Q: The target is a tail assembly chaperone, with this sequence: MATSVYTVEEIVLQDGNEVTLKPLNIKNLRKFMKKFKELDGLKDDDQVVDFLIEVGQLCLSSLYKEYEDTEKFEDAVDMPTVHKIIEICGGVKLNDPELMAAAAAAMEQAGTS

The starting minibinder is: SEKEFYKKFLKRLTRRFKKLSRRVKETKLFFLKNFMVRLIEELGDPELIRFYREAVEEMERNL

This is the structural model for those sequences.
């Protein structure tokens, strides 16, 4: 059994739907080019939460088009779920301890502010 | 070119990094390591990959 470079994970969202998360392909990753410009402009902790939610929605809706509806997406997720979506859809570096620590810290800040 | 876009973006981000709050710094690093790295690795340019890695390491030193 070869070690997979990408992780596939099934989760059940708060709306009851089961979704399969997997790393985005290059076509969908290119959608994040505009998000890099928004990332460059982030200066405020309040902006971070909204940015994470937007990225989570972009990830999930790239796999499941029904979540392009923001109200449906926000009814289906909490912040830990948003983090999980982003982590799996990003895919690379899941076993990087420094990256995992940074992701966990960003997640704790978004959940406690 | 795409290579020059990434190099300019990384230089600008590294330059502005020190004055940001820790939470913003961590968020920016999170996205570089989860999304931008994949796009950069897809290009397959060793110079760009090294430039990316050095930029991330410098930002981590200022975290």
């Amino acid at each position: 059994m070869a070690t997979s470079v990408y992780t596939v994970e099934e989760i059940v969202l708060q709306d009851g739907n089961e979704v399969t998360l997997k790393p985005l392909n290059i076509k969908n990753l290119r959608k994040f080019m505009k998000k890099f410009k928004e990332l460059d402009g982030l200066k405020d902790d309040d902006q971070v939460v909204d940015f994470l939610i937007e990225v989570g929605q972009l990830c999930l809706s790239s796999l499941y088009k029904e979540y392009e509806d923001t109200e449906k997406f926000e009814d289906a997720v909490d912040m830990p779920t948003v983090h999980k979506i982003i982590e799996i859809c990003g895919g690379v570096k899941l076993n990087d301890p420094e990256l995992m620590a940074a992701a966990a810290a960003a997640m704790e800040q978004a959940g406690t502010s | 070119s795409e290579k020059e876009f990434y190099k300019k973006f990384l230089k600008r981000l590294t330059r502005r990094f020190k004055k940001l709050s820790r939470r913003v710094k961590e968020t920016k690093l999170f996205f570089l390591k989860n999304f931008m790295v994949r796009l950069i690795e897809e290009l397959g340019d060793p110079e760009l990959i090294r430039f990316y890695r050095e930029a991330v390491e410098e930002m981590e030193r200022n975290l």

A: All structures and binding effects discussed here are predictions from modelled interfaces, not measurements.

Q: What does R16→N do in the binder's first helix?

A: Predicted binding is essentially unchanged, so the starting design remains the parent sequence. Asparagine gives up a salt bridge to target D40, which appears dispensable, perhaps because binder R12 also pairs with D40.

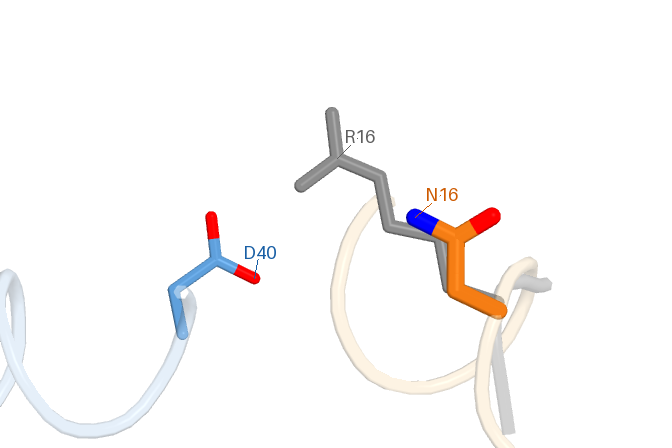
R16→N beside target D40, with the old side chain gray, the new one orange and target residues blue. Here and below, any dashes link polar atoms that lie close in one sampled model; only those that persist from model to model count as bonds in the text.

Q: And F31→E, in the second helix?

A: It is predicted to weaken binding greatly. The phenylalanine sits among target L39, F51, L52 and V55, where burying a charge is probably costly. The mutant has no reliable pose.

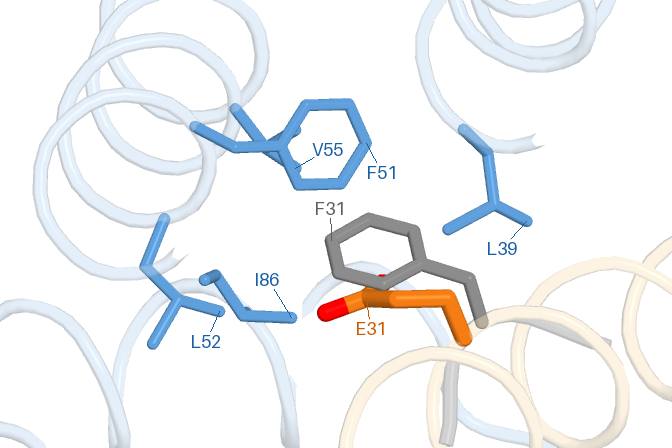
F31→E overlaid on the parent pose, near target L39, F51, L52 and V55.

Q: What about F35→E, one turn along?

A: Predicted binding is weaker. This ring fills a largely nonpolar pocket of target L29, F32, F36, C59, I86 and G90. Glutamate likely suits it poorly, and the mutant's placement is uncertain.

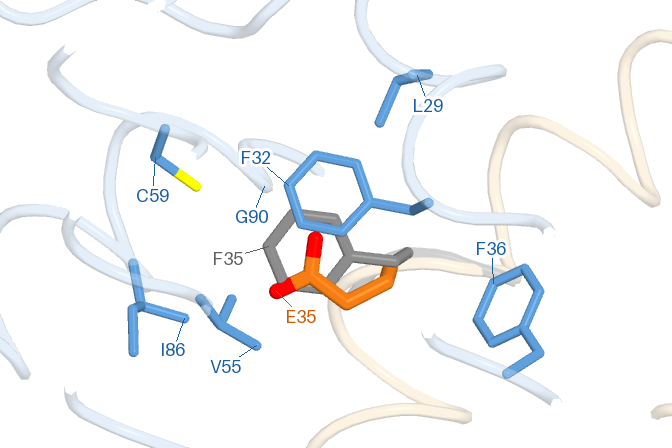
F35→E overlaid on the parent pose, near target F32, F36 and I86.

Q: How does Y6→R + R12→N + T27→I fare?

A: Predicted binding is much weaker, with no dependable pose. In the parent, Y6 touches target M33, R12 pairs with target D40, and T27 meets target V48 and F51. Any of the changes could be responsible.

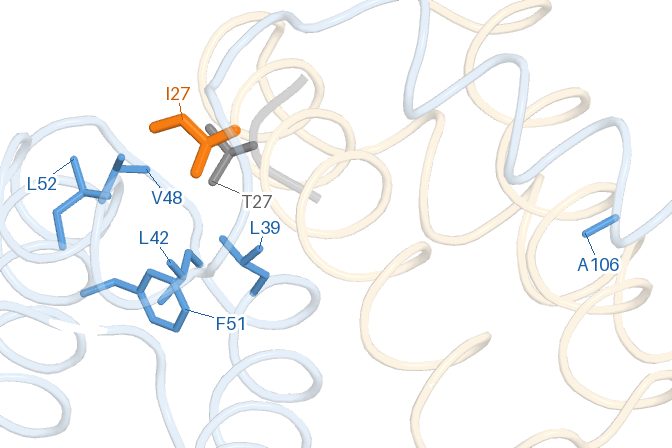
T27→I near target V48, F51 and L52.

Q: And R23→D + R38→Q + E41→Q?

A: Together they are predicted to weaken binding. R23 lies against target D45, V48 and Q109 and hydrogen-bonds to S113, while R38 bonds to the target backbone at L24 and G90. E41 has no lasting contact. Aspartate might repel D45, but the pose is uncertain and no mutation is isolated.

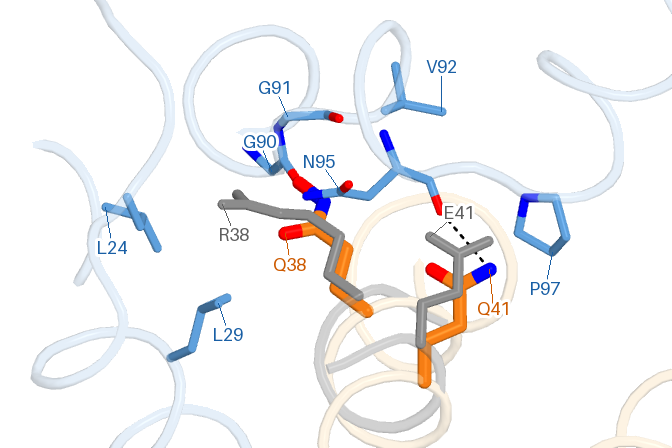
R38→Q + E41→Q near target L24, L29 and G90.

Q: What happens with R23→V + K28→A + F35→A?

A: Predicted binding falls sharply, and no clear pose emerges. The mutations remove R23's hydrogen bond, K28's bonds to the target backbone at L39, D40 and L42, and F35's pocket-filling ring. Their effects cannot be separated.

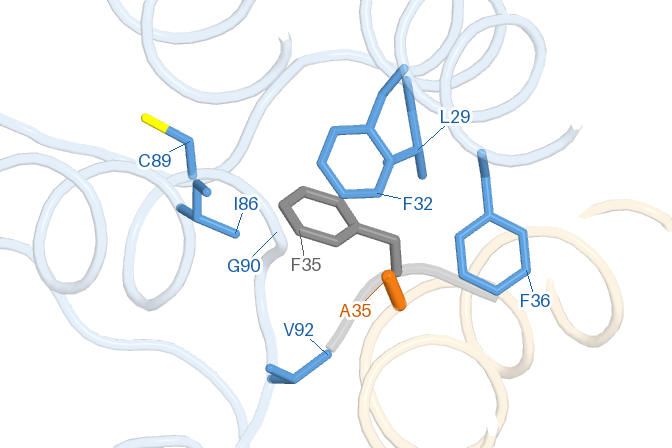
F35→A near target F32, F36 and I86.

Q: What about E26→G, in the second helix?

A: Predicted binding is far weaker, without a trustworthy pose. E26 only grazes target A102 and A105, so contacts do not explain this. Flexible glycine may destabilize the helix.

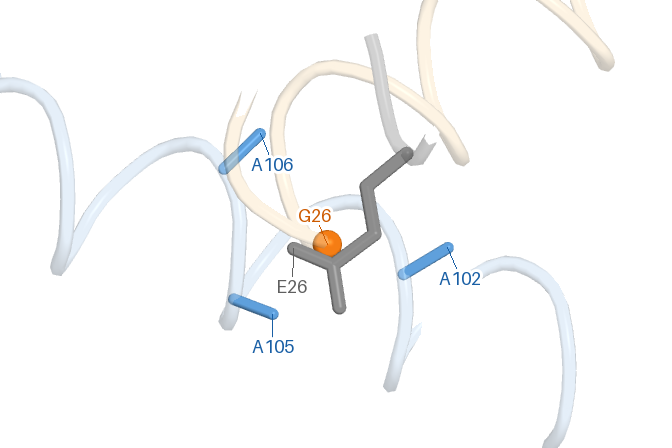
E26→G overlaid on the parent pose, near target A102 and A105.

Q: And S21→H + F31→I + E60→W?

A: This mutant is predicted to weaken binding greatly, and its pose is unresolved. It replaces a loop serine bonded to target D45, shrinks the side chain facing target F51 and L52, and removes a charge near target E98. Any relief from that repulsion is evidently outweighed.

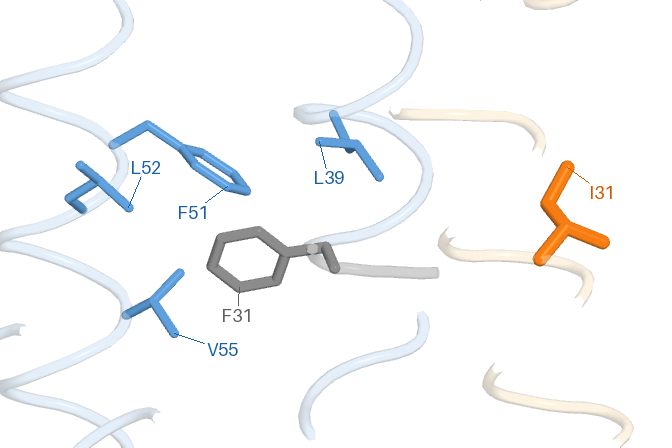
F31→I overlaid on the parent pose, near target L39, F51 and L52.

Q: What does E41→L do?

A: Predicted binding stays about the same. Leucine reaches target M100, where glutamate had no steady partner, but this brings no net benefit. The parent is still the starting design.

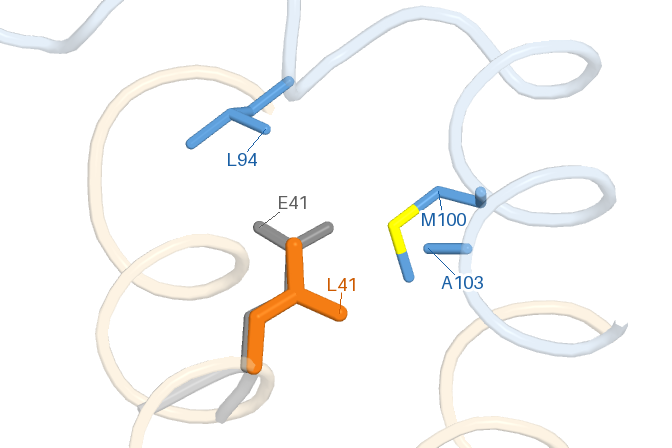
E41→L near target M100, with the old binder overlaid on the new pose.

Q: And R23→F, early in the second helix?

A: Predicted binding is much stronger, and this becomes the parent sequence. Phenylalanine keeps contact with target D45 and V48 and adds V49, a pair of valines that probably favors a nonpolar ring.

The pose also shifts. Binder F9, L20 and T27 gain target K37, K43 and L52 respectively, while binder E2 loses its salt bridge to target R30, and binder F5 and Y6 leave target M33. The gain may reflect this whole rearrangement.

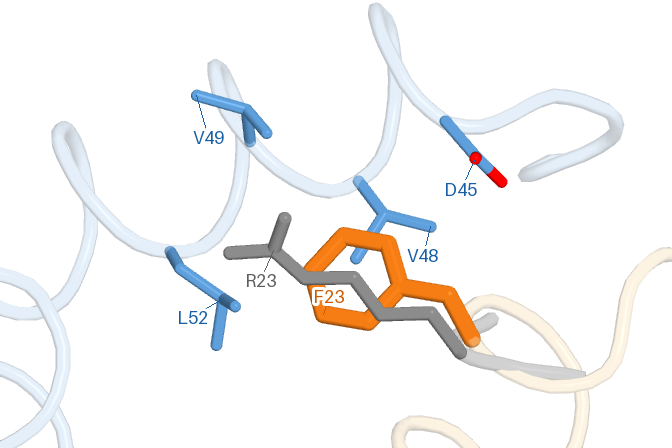
R23→F near target D45, V48 and V49, with the old binder overlaid on the new pose.

Q: How about F9→V, in the first helix?

A: It is predicted to weaken binding. The ring spans target F36, K37 and D40, whereas valine, presumably too short, holds no steady contact.

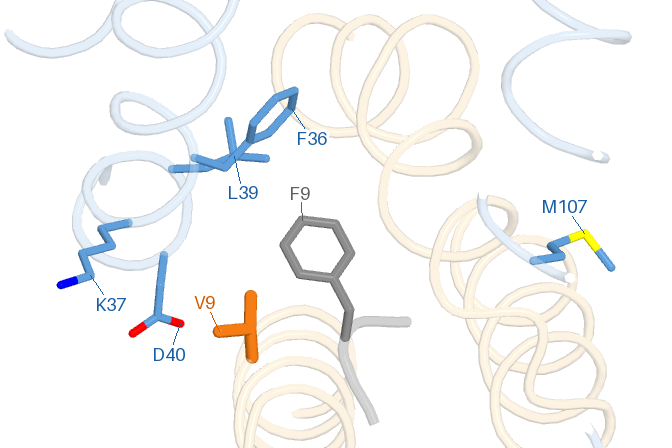
F9→V near target F36, K37 and D40.

Q: And F23→R + T27→I + M36→F?

A: Predicted binding is much weaker, with no convincing pose. Undoing R23→F plausibly contributes, but the changes at T27, against target V48 and L52, and at M36, against target F36, may matter too.

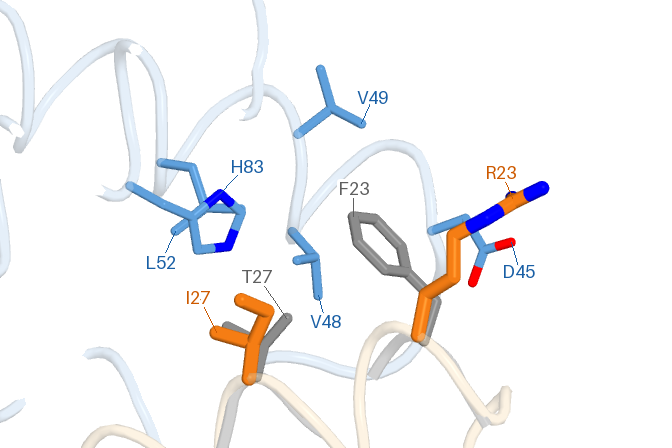
F23→R + T27→I overlaid on the parent pose, near target V48, V49 and L52.

Q: What does E2→M do at the start of the first helix?

A: It is predicted to strengthen binding and is carried forward. The glutamate has no stable partner in the shifted pose. Methionine rests against target A104, A105 and E108, with a backbone hydrogen bond to E108. An uncharged, greasy side chain likely suits these alanines and their acidic neighbor.

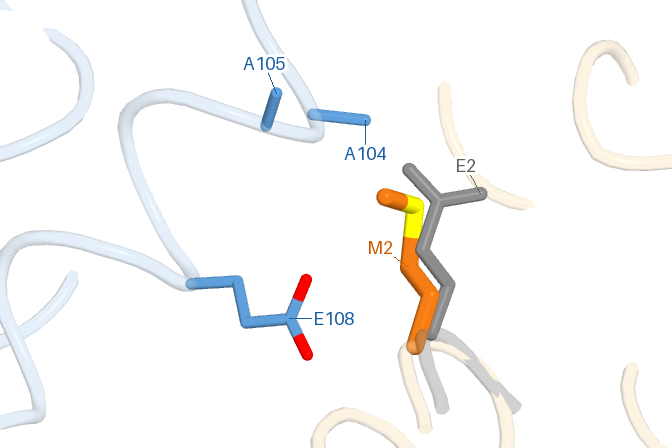
E2→M near target A104, A105 and E108.

Q: What about L13→I + L39→W + P46→E?

A: Predicted binding is stronger, making this the new parent. Position 13 keeps target L39 and D40, and position 46, in the third helix, has no steady target contact either way. Binder L39 touches target M33, M100, A103 and A104, while tryptophan meets F32, M33, F36 and M107. That aromatic packing is a plausible cause, though no mutant isolates it.

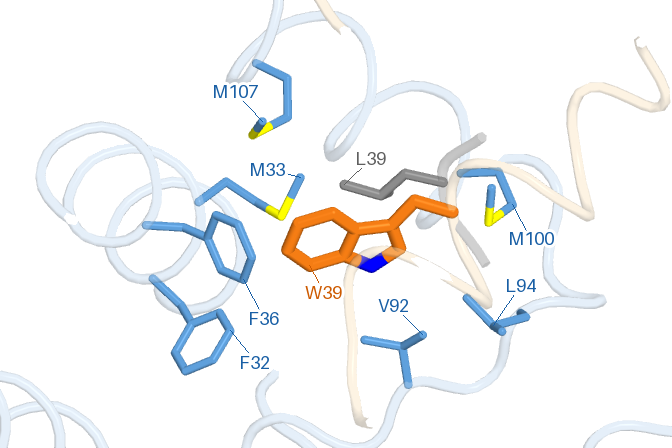
L39→W near target F32, M33, F36 and M107.

Q: And F35→Y?

A: Predicted binding drops steeply. Tyrosine keeps target F32, F36, I86 and G90 and adds a hydrogen bond to the I86 backbone, but loses E87. Binder F30 also loses target H83 and I86. The hydroxyl may fit the pocket poorly enough to disturb nearby packing.

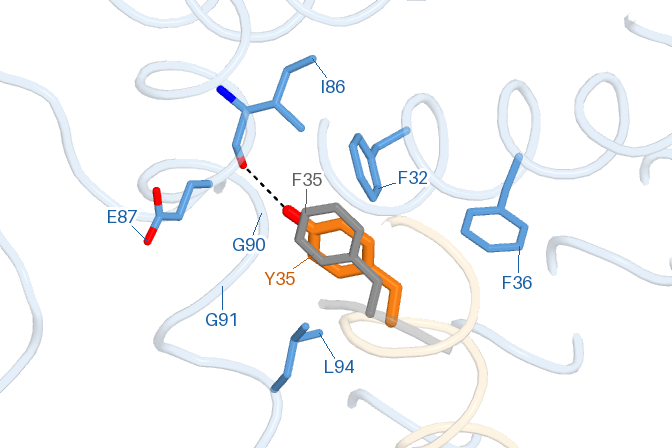
F35→Y near target F32, F36, I86 and G90.

Q: What happens with M36→L?

A: Predicted binding holds level, and the parent stays. Both side chains touch target F36, so either nonpolar residue seems adequate.

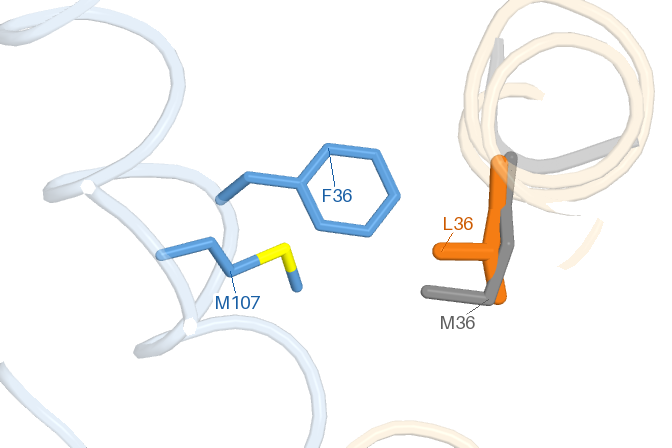
M36→L near target F36 and M107.

Q: And K28→F, in the second helix?

A: There is little change in predicted binding, so lysine is kept. Phenylalanine retains target L39 but loses contact with L42 and the hydrogen bonds to the D40 and L42 backbone. Binder R16 takes over those bonds, which may compensate.

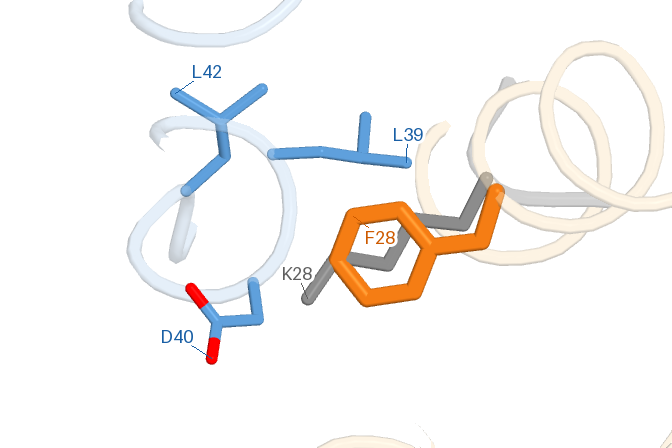
K28→F near target L39, D40 and L42.

Q: How does F5→M fare, in the first helix?

A: Predicted binding is weaker. The ring lies against target K37 and M107, whereas methionine meets A104 and E108. Binder F9 gains M107 but loses K37 and D40, suggesting that F5 helps seat this helix.

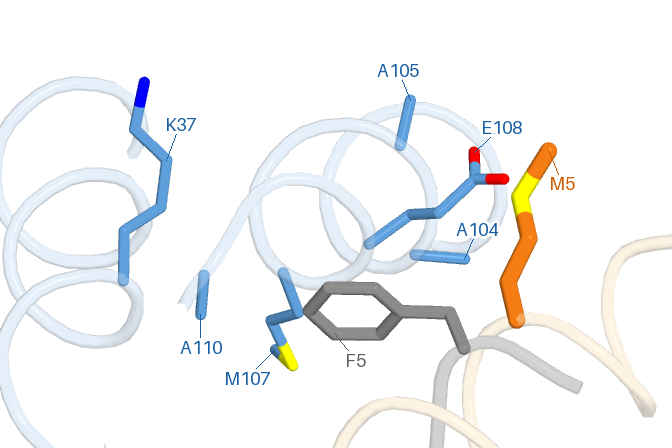
F5→M near target K37, A104, M107 and E108.

Q: And F23→E + F35→H + M36→H?

A: These are predicted to weaken binding severely, leaving the pose undefined. F23 covers target D45, V48, V49 and L52, while F35 and M36 both touch target F36. Polar replacements probably suit these largely greasy surfaces badly, though their individual shares are unknown.

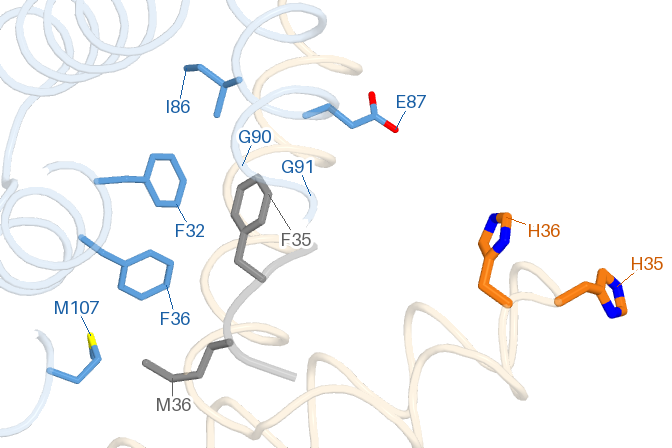
F35→H + M36→H overlaid on the parent pose, near target F32, F36 and I86.

Q: Which design is best overall?

A: The one carrying E2→M + L13→I + R23→F + L39→W + P46→E. Its modelled interface is confident, and its predicted binding is far stronger than at the start.

Its sequence is: SMKEFYKKFLKRITRRFKKLSRFVKETKLFFLKNFMVRWIEELGDEELIRFYREAVEEMERNL

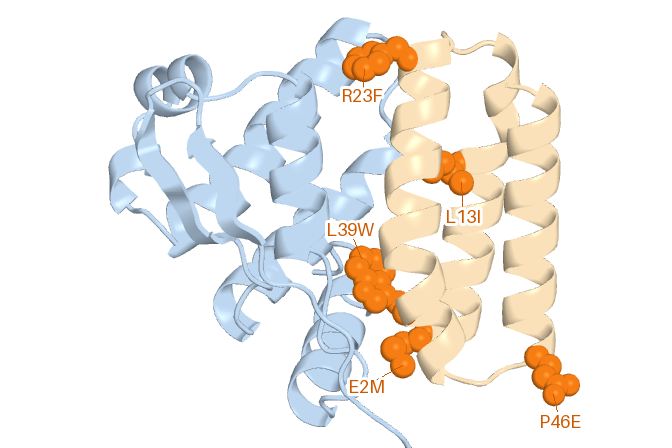
The final complex, with the target pale blue, the binder pale orange and changed side chains as orange spheres.

Q: What does this target want from a binder?

A: The predictions favor a nonpolar, aromatic face on the binder's second helix: F23 against target V48, V49 and L52, F31 against target L39, F51 and L52, and F35 against target F32, F36 and I86. Binder W39 extends that face to target M33 and M107, though its own contribution is unproven. On the first helix, they favor phenylalanines at 5 and 9, around target K37, and methionine at 2, by target A104.

Binder positions 16, 28, 36 and 41 tolerate the single substitutions tried. The predictions disfavor glutamate at 31 or 35, tyrosine at 35 despite its extra hydrogen bond, glycine at 26, and trading the first helix's rings at 5 and 9 for smaller side chains.